# A minibinder against a bacterial PIN domain nuclease

The target is a PIN domain nuclease from a Verrucomicrobiota bacterium, and the sequence used may be one domain of a larger protein. The site centred on a helix bearing lysine, arginine and glutamine side chains, together with nearby loops and the arginine-rich N-terminus.

Target sequence: MATTRARRVGMTGLLDTNVALYLLGGRLAARLPTGSYGVSVITEMELLAWPSLTTEEEKKVRQFLGQLVICELTPTIRARAVQLRREQHLKLPDAVVCATAMEFGVELWTNDTTLAKVPGLACRAVNLLA

Starting design, a 91-residue minibinder: MTAEEFLRRYVERQARRTGLSPEEVRAFGPQVVAVEGDLFALYEPDFGAVIIVADEDDPEFDPGADALAMFDSPEEARRAFEEFLRRRAAQ

Folding the sequences together gives this model.
Amino acid sequence: MATTRARRVGMTGLLDTNVALYLLGGRLAARLPTGSYGVSVITEMELLAWPSLTTEEEKKVRQFLGQLVICELTPTIRARAVQLRREQHLKLPDAVVCATAMEFGVELWTNDTTLAKVPGLACRAVNLLA
Amino acid sequence: MTAEEFLRRYVERQARRTGLSPEEVRAFGPQVVAVEGDLFALYEPDFGAVIIVADEDDPEFDPGADALAMFDSPEEARRAFEEFLRRRAAQ
Repeated sequence: MATTRARRVGMTGLLDTNVALYLLGGRLAARLPTGSYGVSVITEMELLAWPSLTTEEEKKVRQFLGQLVICELTPTIRARAVQLRREQHLKLPDAVVCATAMEFGVELWTNDTTLAKVPGLACRAVNLLA
Repeated sequence: MTAEEFLRRYVERQARRTGLSPEEVRAFGPQVVAVEGDLFALYEPDFGAVIIVADEDDPEFDPGADALAMFDSPEEARRAFEEFLRRRAAQ
């Protein structure tokens, strides 16, 4: 009997930390398009290490991350992040996030216009609630 | 399997994945909103729905990879699942 598992849809996009925060806080004006979304392990760490995070907030963060693809910091991603930091003068967390999106071949969802200028990176902005 | 058993397995998997207890995962209110054969559409109110294949042991199982991002309601999640099934059948 052939498996009935739905054909895996590739990841639709990578969220930077700020867009992830907007989504977690319910601040997006429109839903993200239907699809699978991920974050870099750097974003996971930033959210979980947020200063003064309460126990209840941490549970919400963990559940939120549990519904995303957590993209590991592989040797290939590290090498590209180093290159981006040198060539584009990015802060290291930004370089990792950009490198991750590039290695997965997906759009980076970000409102940071500086990242939108990175060669070879496709970016998509979000609208926020007033 | 039944929707109830699927939900129980989902809760256990998410607890392992998140480090939360099963009770904490249940408190977020996940619910099965549609079933077709061995596929289940699950809705989680805070962050939307995840479409999940029933086989929890499938190494390609990934809630995020088969997920629908955000829905305002279980009915929207149901409609998105129906559309997903139509697209899957056409392939």

All structures were predicted, and every effect on binding was judged by computation rather than measured.

In the starting model, the binder's first two helices and the loop between them lay against the target's helix from Lys59 to Gly66. Acidic binder residues paired with the target's Arg5, Arg31 and Lys59.

## The central helix and its flanking loops

The variant with Leu20 to Arg and Glu60 to Lys, modelled with the target, was seemingly a weaker binder than the starting design. Both positions lay in binder loops: Leu20 had packed against the target's Lys59 and Arg62, and the backbone of Glu60 had hydrogen-bonded to its Arg8. The variant could not be placed reliably on the target. Added positive charge may have been repelled by this basic surface, though the two mutations could not be separated.

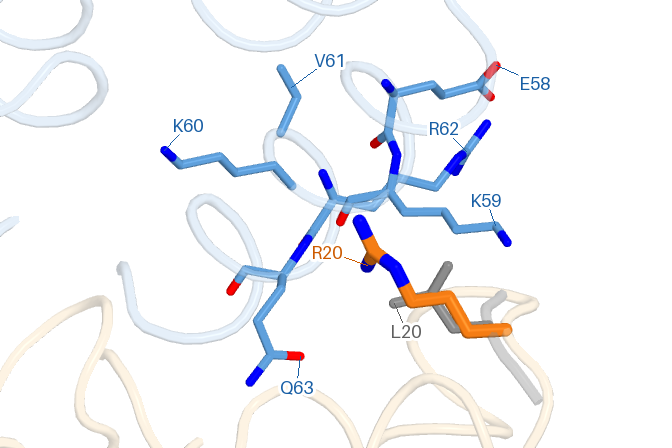
Leu20 to Arg, laid onto the earlier pose near the target's Lys59 and Arg62, with the old side chain gray, the new one orange and target residues blue. Only one of the repeated predictions is pictured each time, with dashes for its possible hydrogen bonds; some don't hold up in repeat predictions, and the text doesn't count them.

The binder with Glu56 to Ala and Leu68 to Trp was expected to bind more avidly than the starting design. Loop position 56 made no lasting contact in either form. In the fourth strand, Leu68 had only grazed the target's Thr34 and Gly35, whereas Trp68 formed a main-chain hydrogen bond with Gly35. Any residue could supply those backbone atoms, so the larger ring may have helped by seating the strand differently. The binder's Glu44 also gained a hydrogen bond to the target's Gln63, and packing on that helix increased, while the binder's Asp58 lost its salt bridge to Arg5. Both mutations were kept.

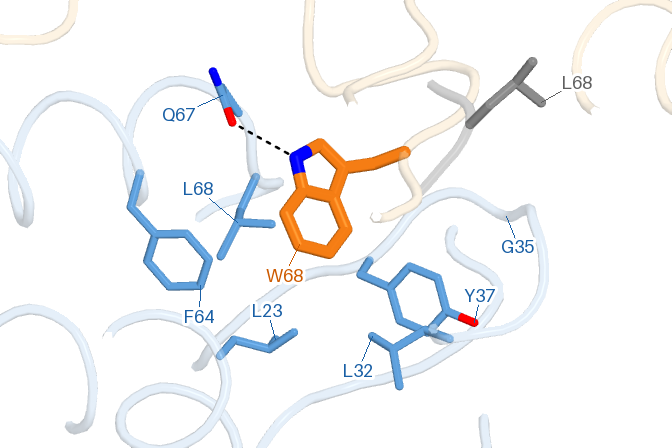
Leu68 to Trp, with the target's Leu23, Gly35, Tyr37 and Phe64.

For the Ala54 to Ser variant, the interface was predicted to bind about as well as that of the best design so far. Neither side chain, in the binder's third strand, held a contact with the target, so the added hydroxyl apparently had nothing to offer there. Alanine stayed.

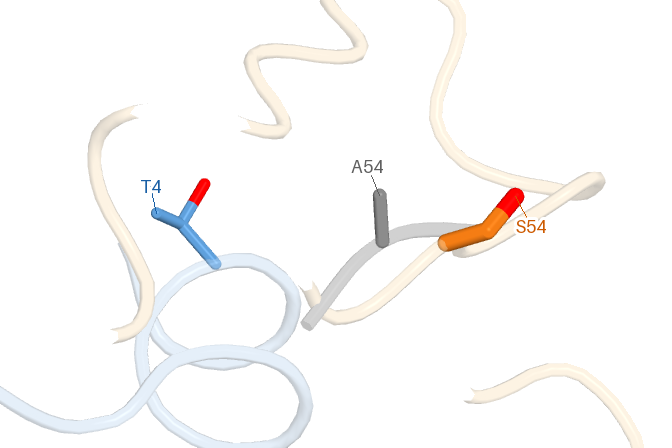
Ala54 to Ser, with the target's Thr4.

The Ala65 to Glu variant appeared, in the model, to be a weaker binder and was set aside. The backbone of Ala65, in a binder loop, had hydrogen-bonded to the target's Ser36. Glu65 merely brushed the target's Arg5, and the binder's Glu44 lost its hydrogen bonds to Gln63 and Gln67. The new carboxylate found no salt bridge and may have unsettled the neighbouring contacts.

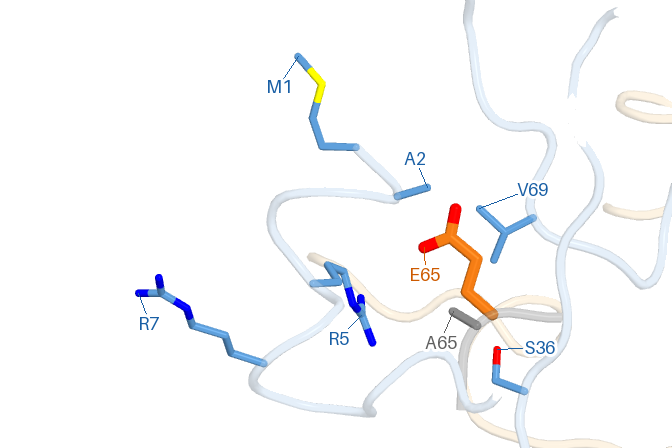
Ala65 to Glu, with the target's Arg5, Arg7 and Ser36.

## The glutamine pair and the region around Arg31

The binder with Glu44 to Ser and Phe47 to His was expected to bind less avidly than the best design so far, and was dropped. From the second strand, Glu44 had hydrogen-bonded to the target's Gln63 and Gln67, which the short serine scarcely reached. Loop residue Phe47 had packed against the target's Leu24, Lys60, Gln63 and Phe64, while histidine rested only on Gln67. The lost hydrogen bonds were a plausible cause, but neither mutation was tested alone.

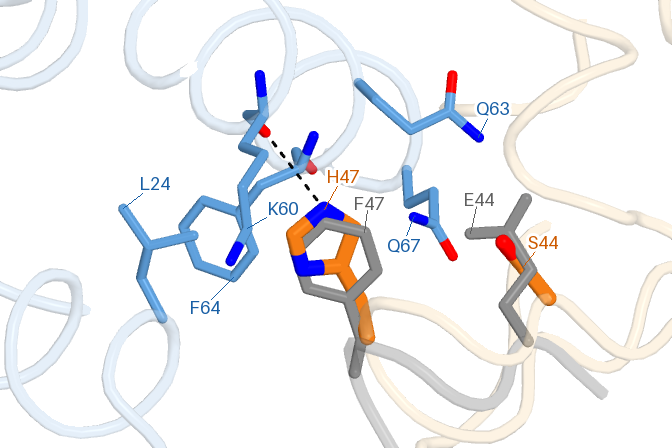
Phe47 to His and Glu44 to Ser, with the target's Leu24, Gln63, Phe64 and Gln67.

For the variant combining Gly64 to Val, Phe71 to Ala and Phe84 to Trp, the interface was predicted to bind better, and all three were carried forward. In a binder loop, Val64 packed on the target's Leu68 and Val69, which glycine had hardly met. Trp84, in the third helix, reached the target's Thr34, where phenylalanine had made no stable contact. Loop position 71 stayed marginal, and the binder's Met70 shifted its packing from the target's Leu23 to Arg31. Burial of more nonpolar surface was a reasonable explanation, although no single mutation could be credited.

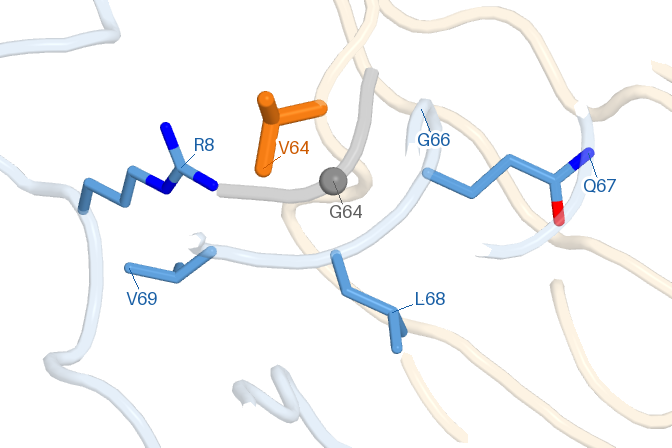
Gly64 to Val, with the target's Gln67, Leu68 and Val69.

The variant with Glu44 to Asp and Glu76 to Lys was, as modelled, a weaker binder and was not retained. Asp44 preserved the hydrogen bonds to the target's Gln63 and Gln67. In the binder's third helix, however, Glu76 had formed a salt bridge with the target's Arg31, and Lys76 put a positive charge beside that arginine. The charge reversal was therefore the likelier cause.

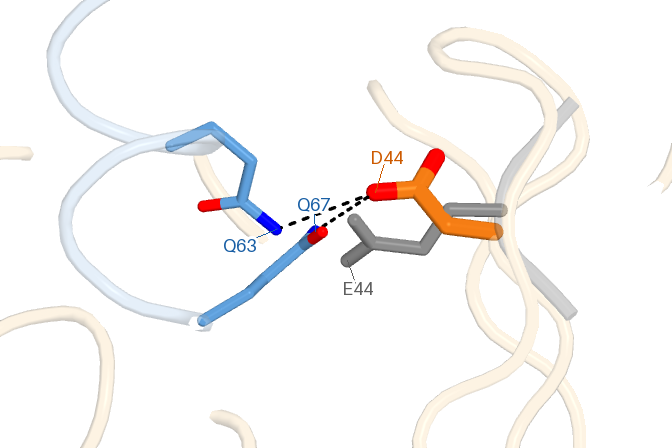
Glu44 to Asp, with the target's Gln63 and Gln67.

## The binder's first two helices and their connecting loop

The binder with Leu20 to Lys and Arg88 to Gln was expected to bind far less avidly than the best design so far. Leu20 had been packing against the target's Lys59, Arg62 and Gln63, while Arg88, in the third helix, no longer held a contact. The model gave no dependable complex. Leucine can lie against the hydrocarbon stems of long polar side chains, whereas lysine would bring another positive charge among them, so suspicion fell mainly on position 20.

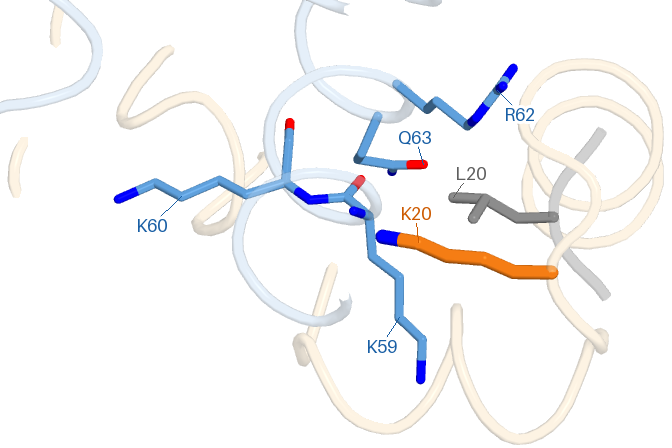
Leu20 to Lys, laid onto the earlier pose beside the target's Lys59, Arg62 and Gln63.

For the variant with Leu20 to Tyr and Ile52 to Met, the interface was predicted to bind much worse. Again no trustworthy pose emerged. Tyrosine is uncharged, so its size or shape may have suited the space beside the target's helix poorly. Ile52, in the third strand, had no regular target contact, but its replacement could have disturbed the binder's own fold.

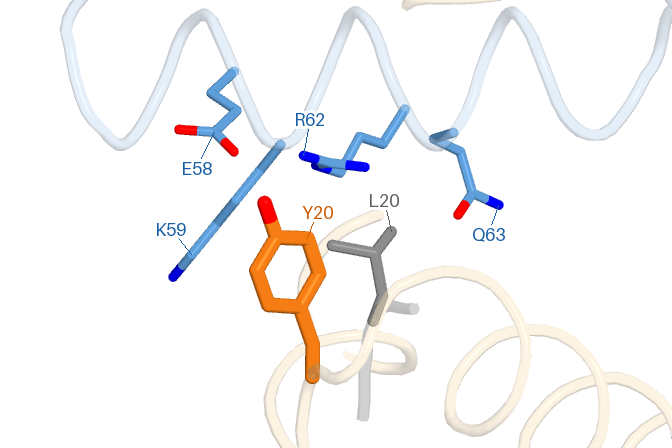
Leu20 to Tyr, with the target's Lys59, Arg62 and Gln63.

The variant with Phe28 to Ile and Glu44 to Gln looked, in the model, to be a far weaker binder. From the second helix, Phe28 had covered the target's Lys59, Lys60 and Gln63, but the smaller isoleucine reached only Gln63. Gln44 lost the hydrogen bonds to the target's Gln63 and Gln67, suggesting that the carboxylate mattered more than side-chain length. Either loss could have contributed.

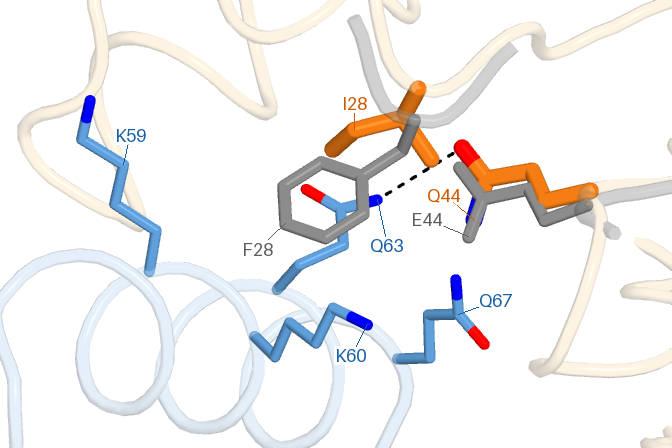
Phe28 to Ile and Glu44 to Gln, with the target's Lys59, Lys60, Gln63 and Gln67.

The binder with Thr18 to Gln, Ile52 to Leu and Pro59 to Glu was expected to bind much less avidly. Only Thr18, in the first helix, had been in steady contact, packing on the target's Arg62 and hydrogen-bonding to it through its own backbone. The variant had no reliable placement. A longer side chain may have crowded that close approach, though the strand and loop mutations could have altered the binder's shape.

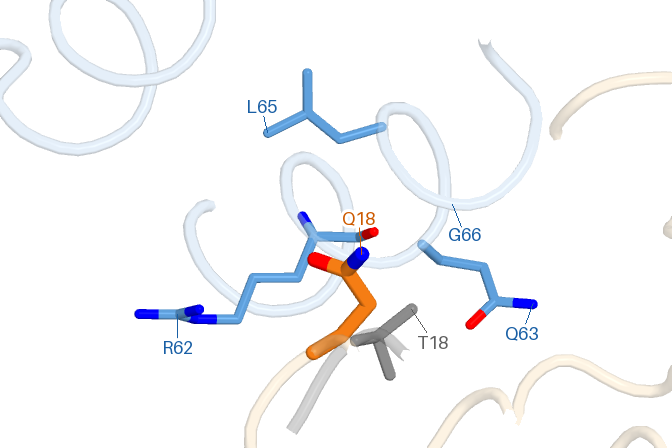
Thr18 to Gln, with the target's Arg62, Gln63 and Gly66.

For the variant with Arg17 to Ser, Leu20 to Phe and Asp62 to Asn, the interface was predicted to bind far worse. From the first helix, Arg17 had hydrogen-bonded to the backbone of the target's Gly66 and Leu68, a reach that serine lacks. Leu20 had rested on the target's helix, and the backbone of loop residue Asp62 had bonded to the target's Arg5. With no credible pose, the loss could not be apportioned. None of the variants in this group was carried forward.

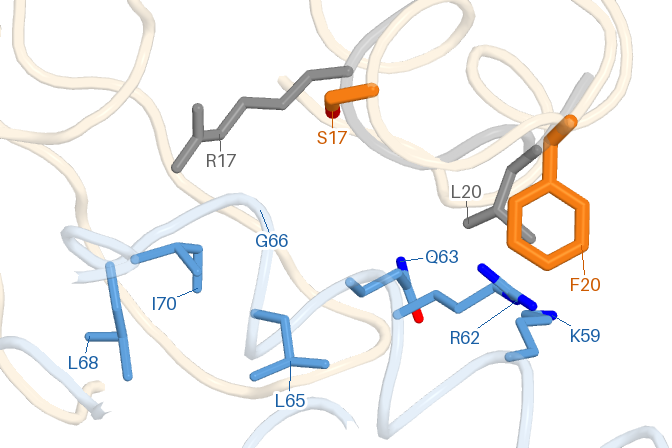
Leu20 to Phe and Arg17 to Ser, with the target's Lys59, Arg62, Gly66 and Leu68.

## Along the helix from Lys59 to Gln67

The Ala65 to Leu variant, modelled in the complex, was seemingly no different as a binder, and alanine stayed. Ala65 by then shared a main-chain hydrogen bond with the target's Gln67, whereas Leu65 only skimmed the target's Ser36. The position tolerated leucine as it had not tolerated glutamate, but the contacts did not explain why losing that bond cost so little.

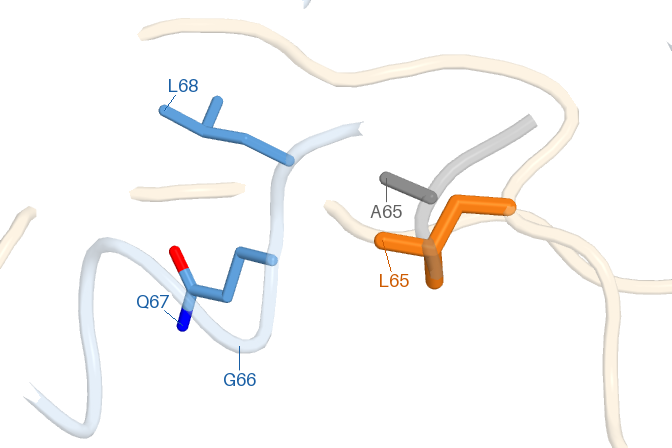
Ala65 to Leu, with the target's Gly66, Gln67 and Leu68.

The binder with Phe47 to Ser was expected to bind more avidly than the best design so far, and the mutation was kept. Phe47 had packed against the target's Leu24, Lys60, Gln63, Phe64 and Gln67, yet serine made no persistent contact. Meanwhile the binder's Trp68 gained packing on the target's Leu68. Removing the ring may have let the surfaces settle together, though the contacts explained this only partly. It also suggested that the earlier His47 variant had not suffered simply from losing phenylalanine.

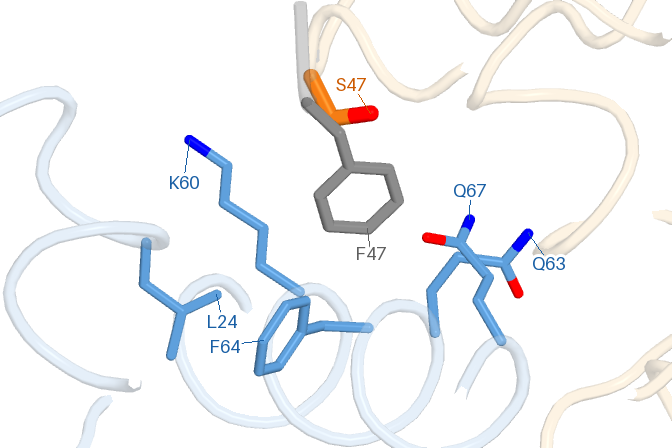
Phe47 to Ser, with the target's Leu24, Lys60, Phe64 and Gln67.

For the Glu24 to Val variant, the interface was predicted to bind much worse, and glutamate stayed. Glu24, in the binder's second helix, had both packed against the target's Lys59 and formed a salt bridge with it. This mutation alone left the complex without a reliable pose. Valine lacks the charge and reach for that pairing, and is also less comfortable in a helix.

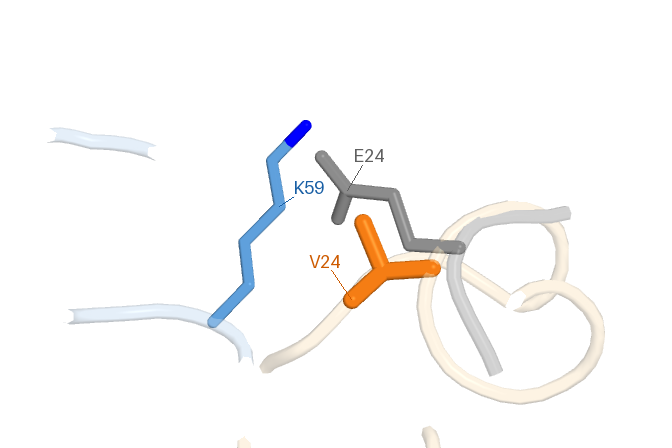
Glu24 to Val, laid onto the earlier pose beside the target's Lys59.

The variant with Gln14 to Met and Asp38 to Gly was, in the model, a stronger binder, and both mutations were kept. In the first helix, Gln14 had hydrogen-bonded to the target's Gln63, whereas Met14 packed on its Gly66 and Gln67. Loop residue Gly38 gave up aspartate's salt bridge with the target's Arg7. Elsewhere, the backbones of the binder's Asp62 and Val64 gained hydrogen bonds to the target's Arg5, and Ala65 bonded again with Gln67. Nonpolar packing and a better-seated loop may have outweighed the polar losses, but the mutations' separate effects were unknown.

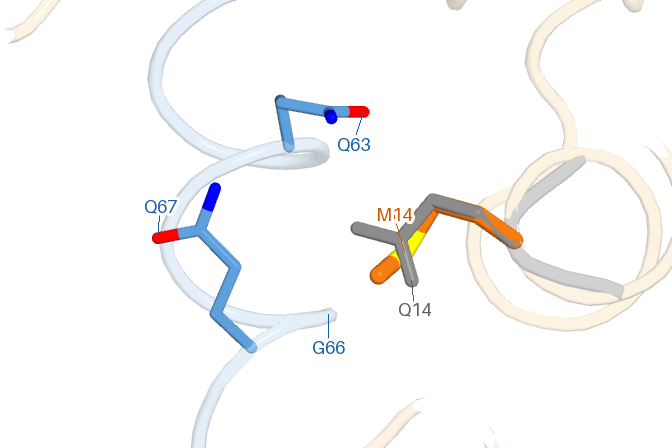
Gln14 to Met, with the target's Gln63, Gly66 and Gln67.

## The interface as a whole

That variant was the best design overall, with a confidently modelled interface and far better predicted binding than the start. It carried Met14, Gly38, Ser47, Ala56, Val64, Trp68, Ala71 and Trp84.

Final sequence: MTAEEFLRRYVERMARRTGLSPEEVRAFGPQVVAVEGGLFALYEPDSGAVIIVADADDPEFDPVADAWAMADSPEEARRAFEEWLRRRAAQ

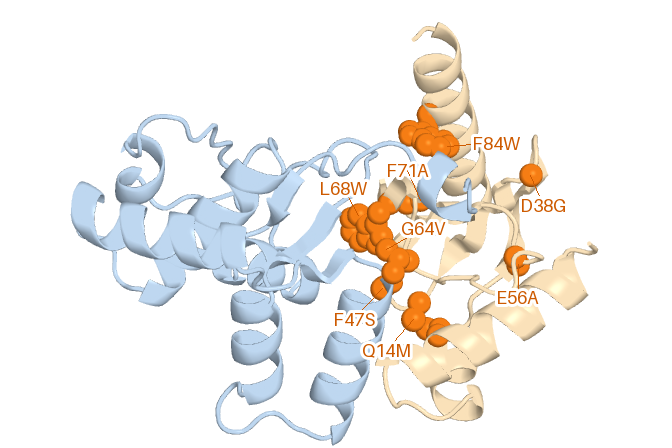
The whole final complex, with the target pale blue, the binder pale orange and side chains that differ from the start as orange spheres.

Against the target's central helix, the predictions favored Glu24 paired with Lys59, a carboxylate at binder position 44 for Gln63 and Gln67, and Arg17 reaching the target's backbone. The binder's Met14, Thr18, Leu20 and Phe28 supplied the packing there. Beside that helix, the favored design placed Trp68 against the target's Leu23, Tyr37, Phe64 and Leu68, Val64 against its Leu68 and Val69, and Trp84 against its Thr34. Acidic residues at binder positions 62, 66, 72 and 76 met the target's Arg5, Arg8 and Arg31.

Among single mutations, the predictions favored serine over phenylalanine at binder position 47, and disfavored valine at 24 and glutamate at 65. Less certainly, because the evidence came from combined mutations, they argued against positive or aromatic side chains at 20, a positive charge at 76, a neutral residue at 44, and disturbing Arg17, Thr18 or Phe28.